The starting design is a 123-residue nanobody with no reliably modelled position on its target, a DUF4258 domain-containing protein from Bacillota. Every structure and binding outcome here is computed, not measured.

Target: MLDKIRECIKEGKWAMTAHARARAGQRKIKDEEVVYALVNGEILENYPDDPRGPSALILGYTEDKRPLHVVCAFDPSGTLLIITVYEPQPPKWVDEKTRG

Starting binder: QVQLQESGGGLVQAGGSLRLSCAASGQTLSLYAMGWFRQAPGKEREFVALIYLFDGSTYYADSVQGRFTISRDNAETTVYLQMNSLKPEDTAVYYCAANEDDANNRPKAYDYWGQGTQVTVSS

The two are predicted to dock like this:
């Protein structure tokens, strides 16, 4: 999955959903920060039972080392969809890798 | 903040039907998904059904696939669970749940919960 995510980013075959754009805007997370986190990130959780096809929670970091969580999937055409993005926070996340 | 209120639970004979409703109020435009979980006595809360609010796509637990249908009212943030061909093993407290940022179908991923509504299926 990580190799396919990086290929999609490299080829420009990606989009943010309307939900993801709204949440990124509220949280002041720039598109370039999301892209950087995805390219350099790791899979934190897999969601193989997502009805849109396999989806995952990606943990990455901005260049200034802020952790980001990016939820993403592939649509039927193979385009990477960024579903939502946020910085992990207590109490839901006790650290950037651990659910509370 | 978002508040969730379930309705529609009750007693029904096996083979019967019920329709549950979940009305969301508050800052509902921030919601990403709404769904249903259930908990039978002495068991863990289990996933039943999920609807993504941005595109209306749905997902079901294997145990209810083909018998239950989740849907929503486009004009308001109300989600319905139509339960058909009910079996005694469907007896549980049914909880409405919602989240802002998570596609995970596990209970820990959901930010908001209703109080629950009892569904009892007699044989």
């Amino acid at each position: 999955m990580l190799d396919k995510i990086r290929e999609c980013i490299k080829e420009g075959k990606w989009a943010m959903t309307a939900h993801a754009r709204a949440r990124a805007g509220q949280r002041k997370i720039k598109d370039e920060e999301v892209v950087y986190a995805l390219v350099n990130g790791e899979i934190l959780e897999n969601y193989p039972d997502d009805p849109r096809g396999p989806s995952a929670l990606i943990l990455g970091y901005t260049e200034d080392k802020r952790p980001l969580h990016v939820v993403c999937a592939f649509d039927p055409s193979g385009t990477l969809l960024i579903i939502t993005v946020y910085e992990p926070q207590p109490p839901k996340w006790v650290d950037e890798k651990t659910r509370g | 903040q978002v508040q969730l209120q379930e309705s529609g639970g009750g007693l029904v004979q096996a083979g019967g039907s019920l329709r549950l409703s979940c009305a969301a109020s508050g800052q509902t435009l921030s919601l990403y998904a709404m769904g249903w979980f259930r908990q039978a006595p002495g068991k863990e809360r289990e996933f039943v059904a999920l609807i993504y609010l941005f595109d209306g796509s749905t997902y079901y637990a294997d145990s209810v696939q083909g018998r239950f249908t989740i849907s929503r009212d486009n004009a308001e943030t109300t989600v319905y669970l139509q339960m058909n061909s009910l079996k005694p093993e469907d007896t549980a407290v049914y909880y409405c749940a919602a989240n802002e940022d998570d596609a995970n179908n596990r209970p820990k991923a959901y930010d908001y919960w209703g109080q629950g509504t009892q569904v009892t299926v007699s044989s």

Numbering is sequential along each chain. Each mutant is built on the reference, the best design so far, and compared with it.

## Mutant 1: A109E

With A109E, the binder likely ranks alongside the reference, which stays. The change adds an acid to CDR3, but neither version docks convincingly, so contacts offer no explanation.

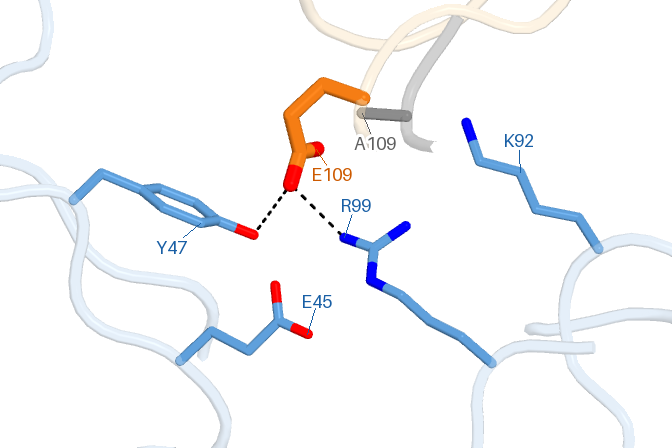
A109E near target E45, Y47, K92 and R99, with the old side chain gray, the new one orange and target residues blue. Here and below, any dashes link polar atoms that lie close in one sampled model; the text follows the consensus of the predictions, so the two can differ.

## Mutant 2: S30T+D101Y

The predicted effect of S30T+D101Y on affinity is detrimental. CDR1 gains a methyl group and CDR3 trades an acid for an aromatic ring. The binder remains unplaced, and the two effects cannot be separated.

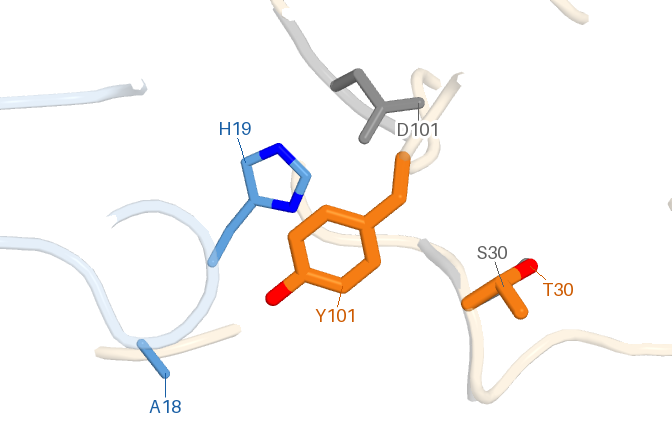
S30T+D101Y near target A18 and H19, with the old binder laid onto the new pose.

## Mutant 3: Y32R

Y32R is expected to impair binding. A flexible, positive side chain replaces a CDR1 ring, with no dependable contacts before or after to show why that hurts.

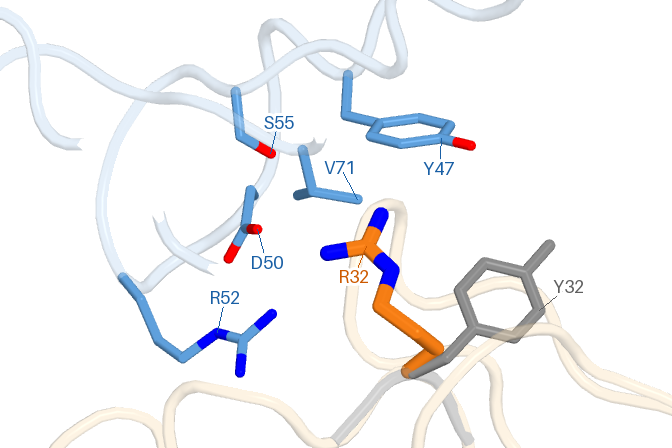
Y32R near target Y47, D50 and R52, with the old binder laid onto the new pose.

## Mutant 4: Y59R+D101Q

The Y59R+D101Q mutant is predicted to perform worse than the reference. It adds a positive charge to CDR2 and removes a negative one from CDR3. No clear pose emerges to explain the result.

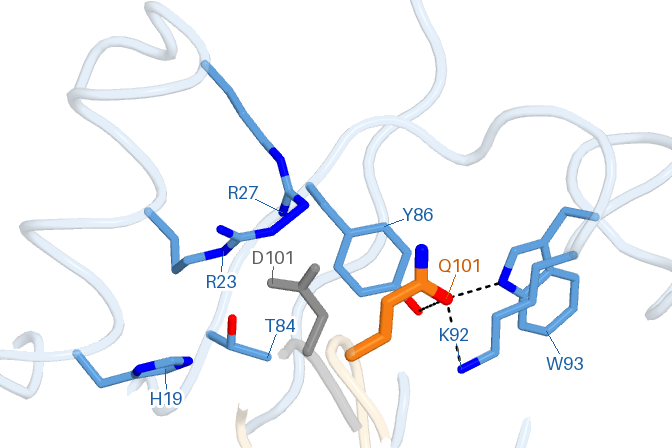
D101Q near target H19, R23, R27 and Y86.

## Mutant 5: F54D+Y59R

F54D+Y59R gives a predicted gain in affinity and becomes the reference. The binder now has a defined pose, with both changed CDR2 residues on one target loop. D54 forms a salt bridge with target R52. R59 packs against target D49 and P51, pairing with the charge of D49 and hydrogen bonding to its backbone. Complementary charges may help place the binder, though this mutant alone cannot say which change matters.

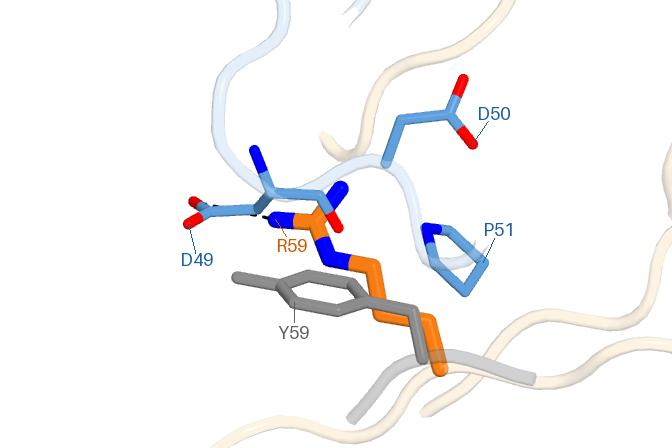
Y59R near target D49, D50 and P51.

## Mutant 6: D54N+E100T

With D54N+E100T, the binder likely ranks below the reference. Two salt bridges lose their acids: D54 in CDR2 with target R52, and E100 in CDR3 with target R23. The pose becomes uncertain, suggesting that at least one of these charges helps hold it.

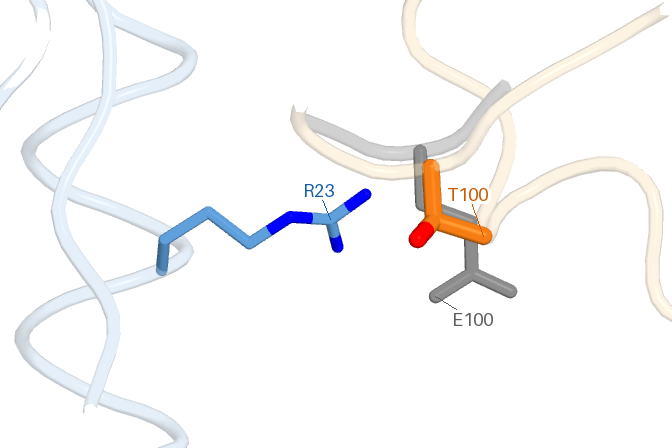
E100T near target R23.

## Mutant 7: D102T+R106K

D102T+R106K has no expected effect on affinity, and the reference stays. In CDR3, D102 gives up salt bridges with target K92 and R99 but also its unfavorable closeness to E45, and threonine packs against target V71 instead. R106 pairs with target E45 while lying near the like-charged R99, whereas lysine finds no lasting partner.

Elsewhere, hydrogen bonds form to target R23 and D50, while packing on target Y47 and the salt bridge to D49 disappear. The gains and losses plausibly cancel.

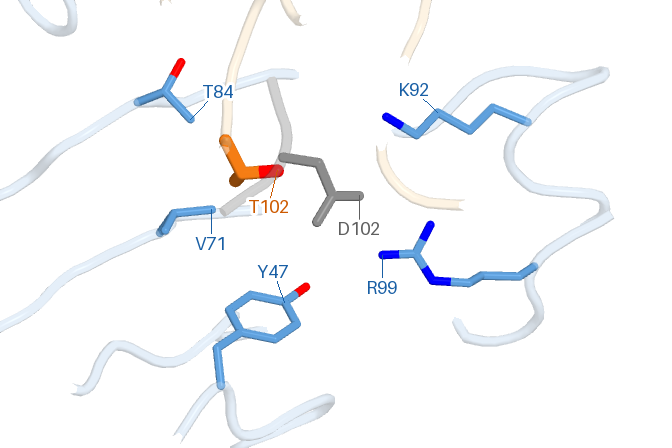
D102T near target V71, K92 and R99.

## Mutant 8: D101N+N105R

D101N+N105R is modelled to weaken binding. In the reference, binder N105 has no steady partner, but D101 forms salt bridges with R23 and R27 on a target helix, hydrogen bonds to T84 and packs against Y86. Asparagine keeps the size without the charge, and the pose is no longer clear. The missing charge is a likely cause, though the added arginine may contribute.

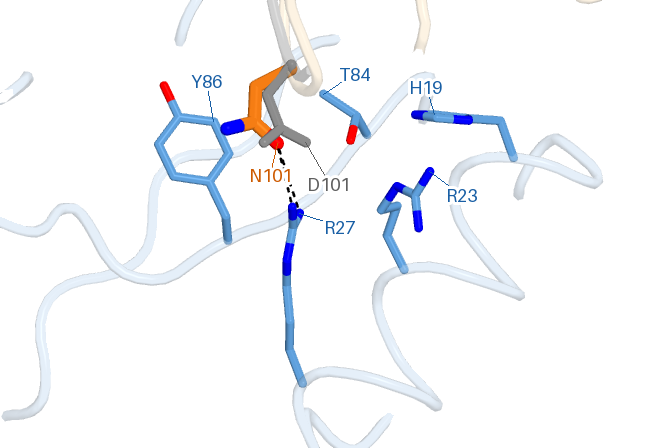
D101N among target H19, R23, R27, T84 and Y86.

## Mutant 9: D55W+D101W

The D55W+D101W mutant is predicted to perform far worse than the reference. D55 in CDR2 only grazes target R52, while D101 engages two target arginines. A bulky, neutral tryptophan cannot replace those salt bridges, which may be why the binder no longer settles.

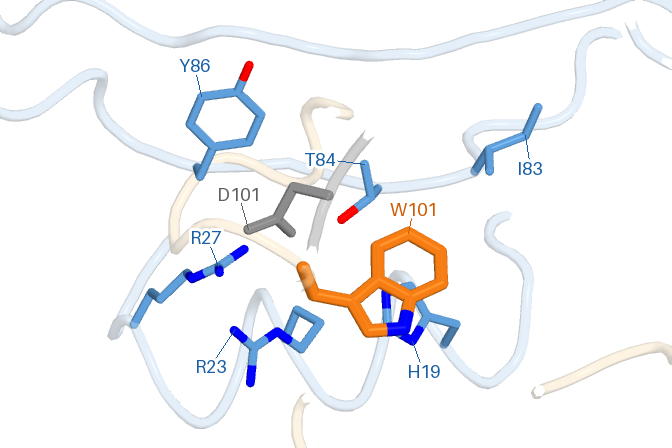
D101W near target R23, R27 and Y86, laid onto the earlier design's pose.

## Mutant 10: Y32E

Y32E brings a predicted loss in affinity. The CDR1 tyrosine packs against target H19 and I83 and hydrogen bonds to R52, whereas the glutamate version has no reliable pose. Since arginine also fares worse here, the ring probably matters more than either charge.

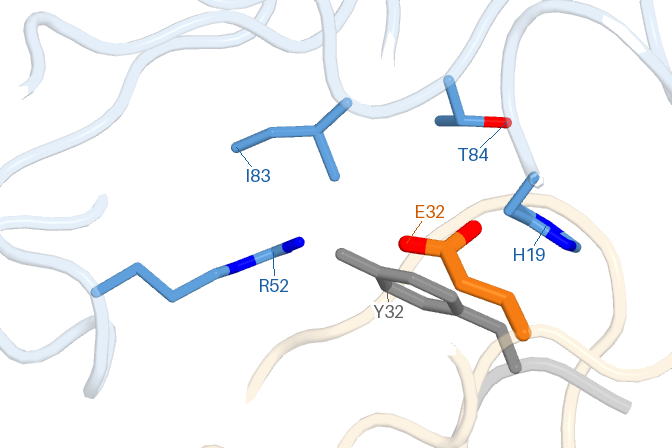
Y32E near target H19, R52, I83 and T84.

## Mutant 11: D101I+R106N

With D101I+R106N, the binder likely ranks below the reference. Isoleucine cannot pair with target R23 and R27, and asparagine cannot keep the salt bridge to target E45. Docking becomes uncertain. Mutant 7 loses the latter bridge without net harm, which points tentatively to position 101.

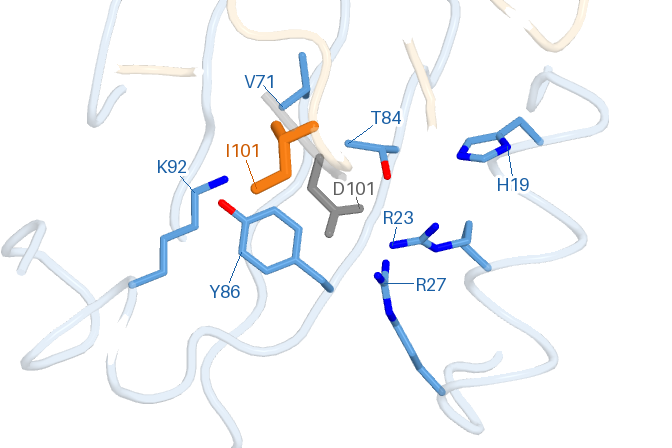
D101I near target R23, R27, T84 and Y86.

## Mutant 12: R59Y

The predicted effect of R59Y on affinity is beneficial, and it becomes the reference. The restored tyrosine gives up arginine's bonds to target D49 and packs against P51 and R52, where a flat ring seems better suited.

The pose shifts. Framework F47 meets target P51, binder Y52 leaves that proline and hydrogen bonds to target R52, and the S30 backbone bonds to target R23. Binder D54 and E100 lose their salt bridges. Only F54D now differs from the start, so it accounts for the advance so far, although the current contacts do not show how.

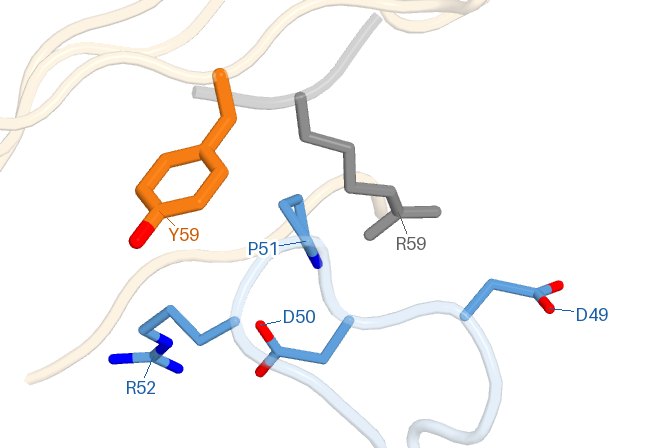
R59Y near target D49, D50, P51 and R52.

## Mutant 13: Y59D+D101L

Y59D+D101L is expected to impair binding severely. It removes the ring lying against target P51 and R52, along with the acid paired with target R23 and R27. No convincing pose remains, perhaps because two separate patches are disturbed at once.

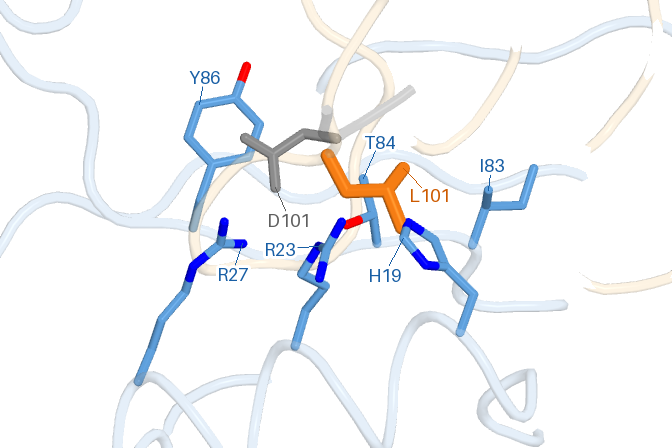
D101L near target H19, R23, R27 and Y86, laid onto the earlier design's pose.

## Mutant 14: D101Y+N105D

The D101Y+N105D mutant is predicted to perform far worse than the reference, and its placement is unclear. Position 101 again loses its charge. N105, which now hydrogen bonds to the backbone of target D49 and packs against P51, becomes an acid that the neighboring target aspartates may repel.

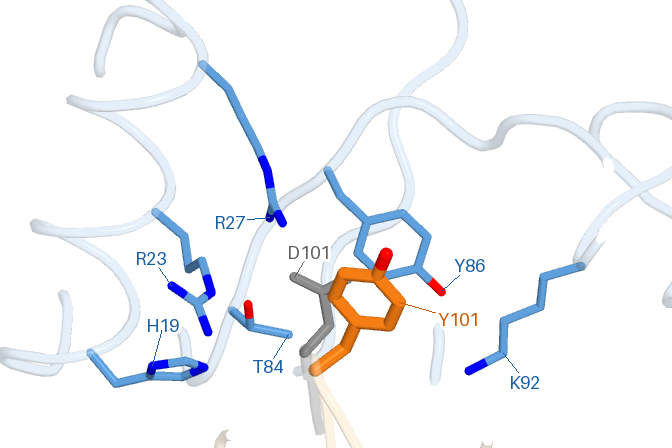
D101Y near target R23, R27 and Y86, laid onto the earlier design's pose.

## Mutant 15: Y52L+Y59R

Y52L+Y59R gives a predicted loss in affinity. In CDR2, leucine packs against target P51 and R52 but lacks tyrosine's hydrogen bond, and R59 packs against target D49 and P51. As the pose shifts, binder D54 and D55 form salt bridges with target R52, while F47 leaves P51 and two backbone bonds to target R23 vanish. The new charge pairs apparently do not compensate.

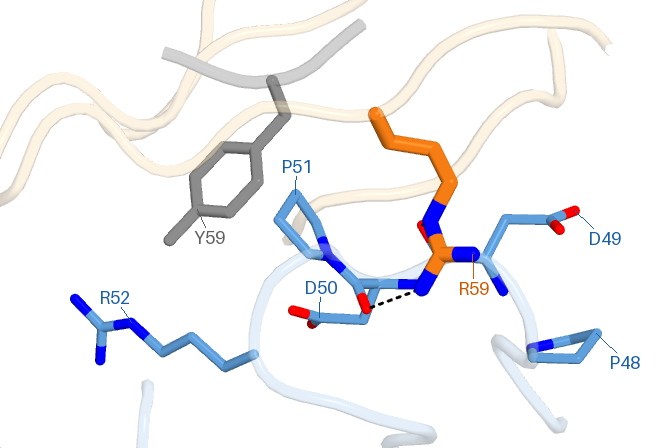
Y59R beside the target loop from P48 to R52.

## Mutant 16: L31W

With L31W, the binder likely ranks below the reference. The CDR1 leucine only brushes target R23, and the larger tryptophan makes no consistent contact. So small a difference does not explain the decline.

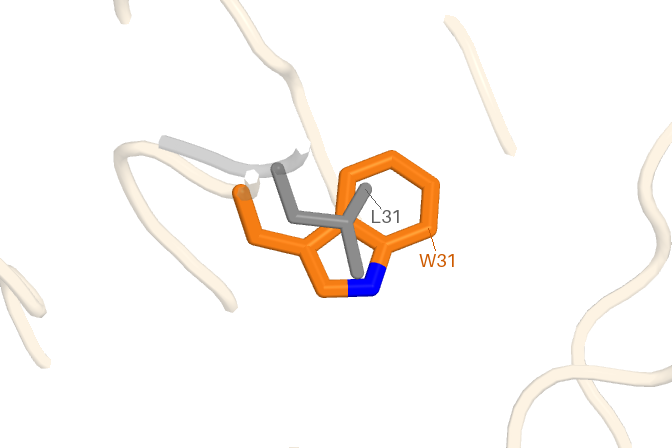
L31W, with no target residue close enough to draw.

## Mutant 17: A103G+A109L

The predicted effect of A103G+A109L on affinity is strongly beneficial, and it becomes the reference. In CDR3, position 103 loses a backbone hydrogen bond to target R52 and stays only in light contact. Position 109 goes from grazing target K92 to packing against Y47. Binder R106 also packs against that tyrosine, and N105 gains a hydrogen bond to target D49.

Leucine offers a nonpolar surface for the ring, and glycine may let the loop settle, but neither change is tested alone.

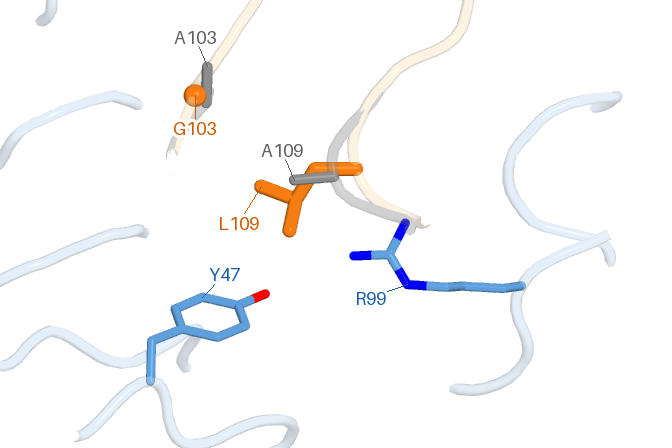
A103G+A109L near target Y47 and R99.

## Mutant 18: E100G+D111Y

E100G+D111Y is modelled to weaken binding sharply, leaving no dependable pose. In CDR3, D111 packs against target K92 and forms a salt bridge that tyrosine cannot keep. E100 bonds to target R23 through its backbone, so glycine may hurt by loosening the loop.

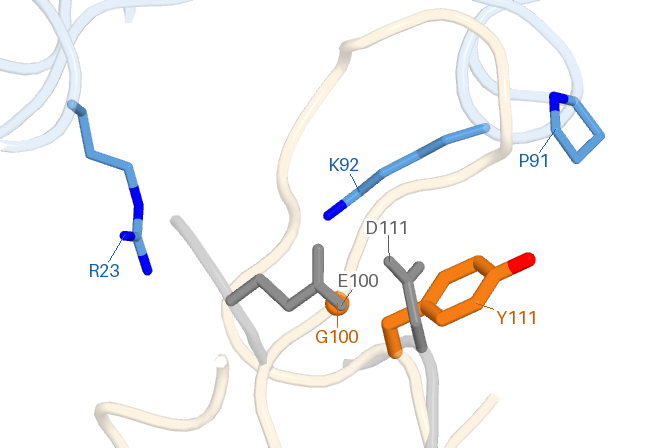
E100G+D111Y near target R23, P91 and K92, laid onto the earlier design's pose.

## What the target wants

The best design is mutant 17, which carries F54D+A103G+A109L. It is predicted to bind far better than the start, with a confidently modelled interface.

Final binder: QVQLQESGGGLVQAGGSLRLSCAASGQTLSLYAMGWFRQAPGKEREFVALIYLDDGSTYYADSVQGRFTISRDNAETTVYLQMNSLKPEDTAVYYCAANEDDGNNRPKLYDYWGQGTQVTVSS

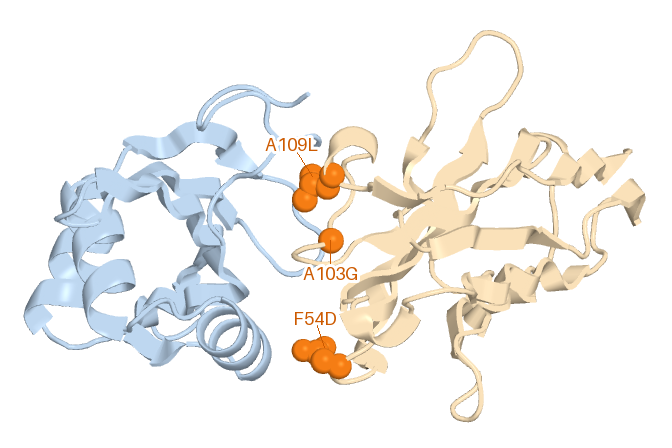
The final complex, with the target pale blue, the binder pale orange and side chains that differ from the start as orange spheres.

The predictions favor acids facing the target's basic residues. Binder D101 pairs with target R23 and R27, D102 with R52, and D111 with K92. Every mutant replacing D101 fares worse, although each carries a second change. Aspartate is also favored over phenylalanine at binder position 54, despite making no clear final contact.

They also favor rings and nonpolar packing. Binder Y32 lies against target H19, binder F47, Y52 and Y59 cover target P51 and R52, and L109 meets target Y47, with glycine at binder position 103. The target's acids take neutral or basic partners: binder N105 and R106 at D49, and K108 at E45.

The predictions argue against a charge at binder position 32, tryptophan at 31, arginine in place of Y59, and neutral replacements for D101. Extra salt bridges do not appear to justify giving up aromatic packing.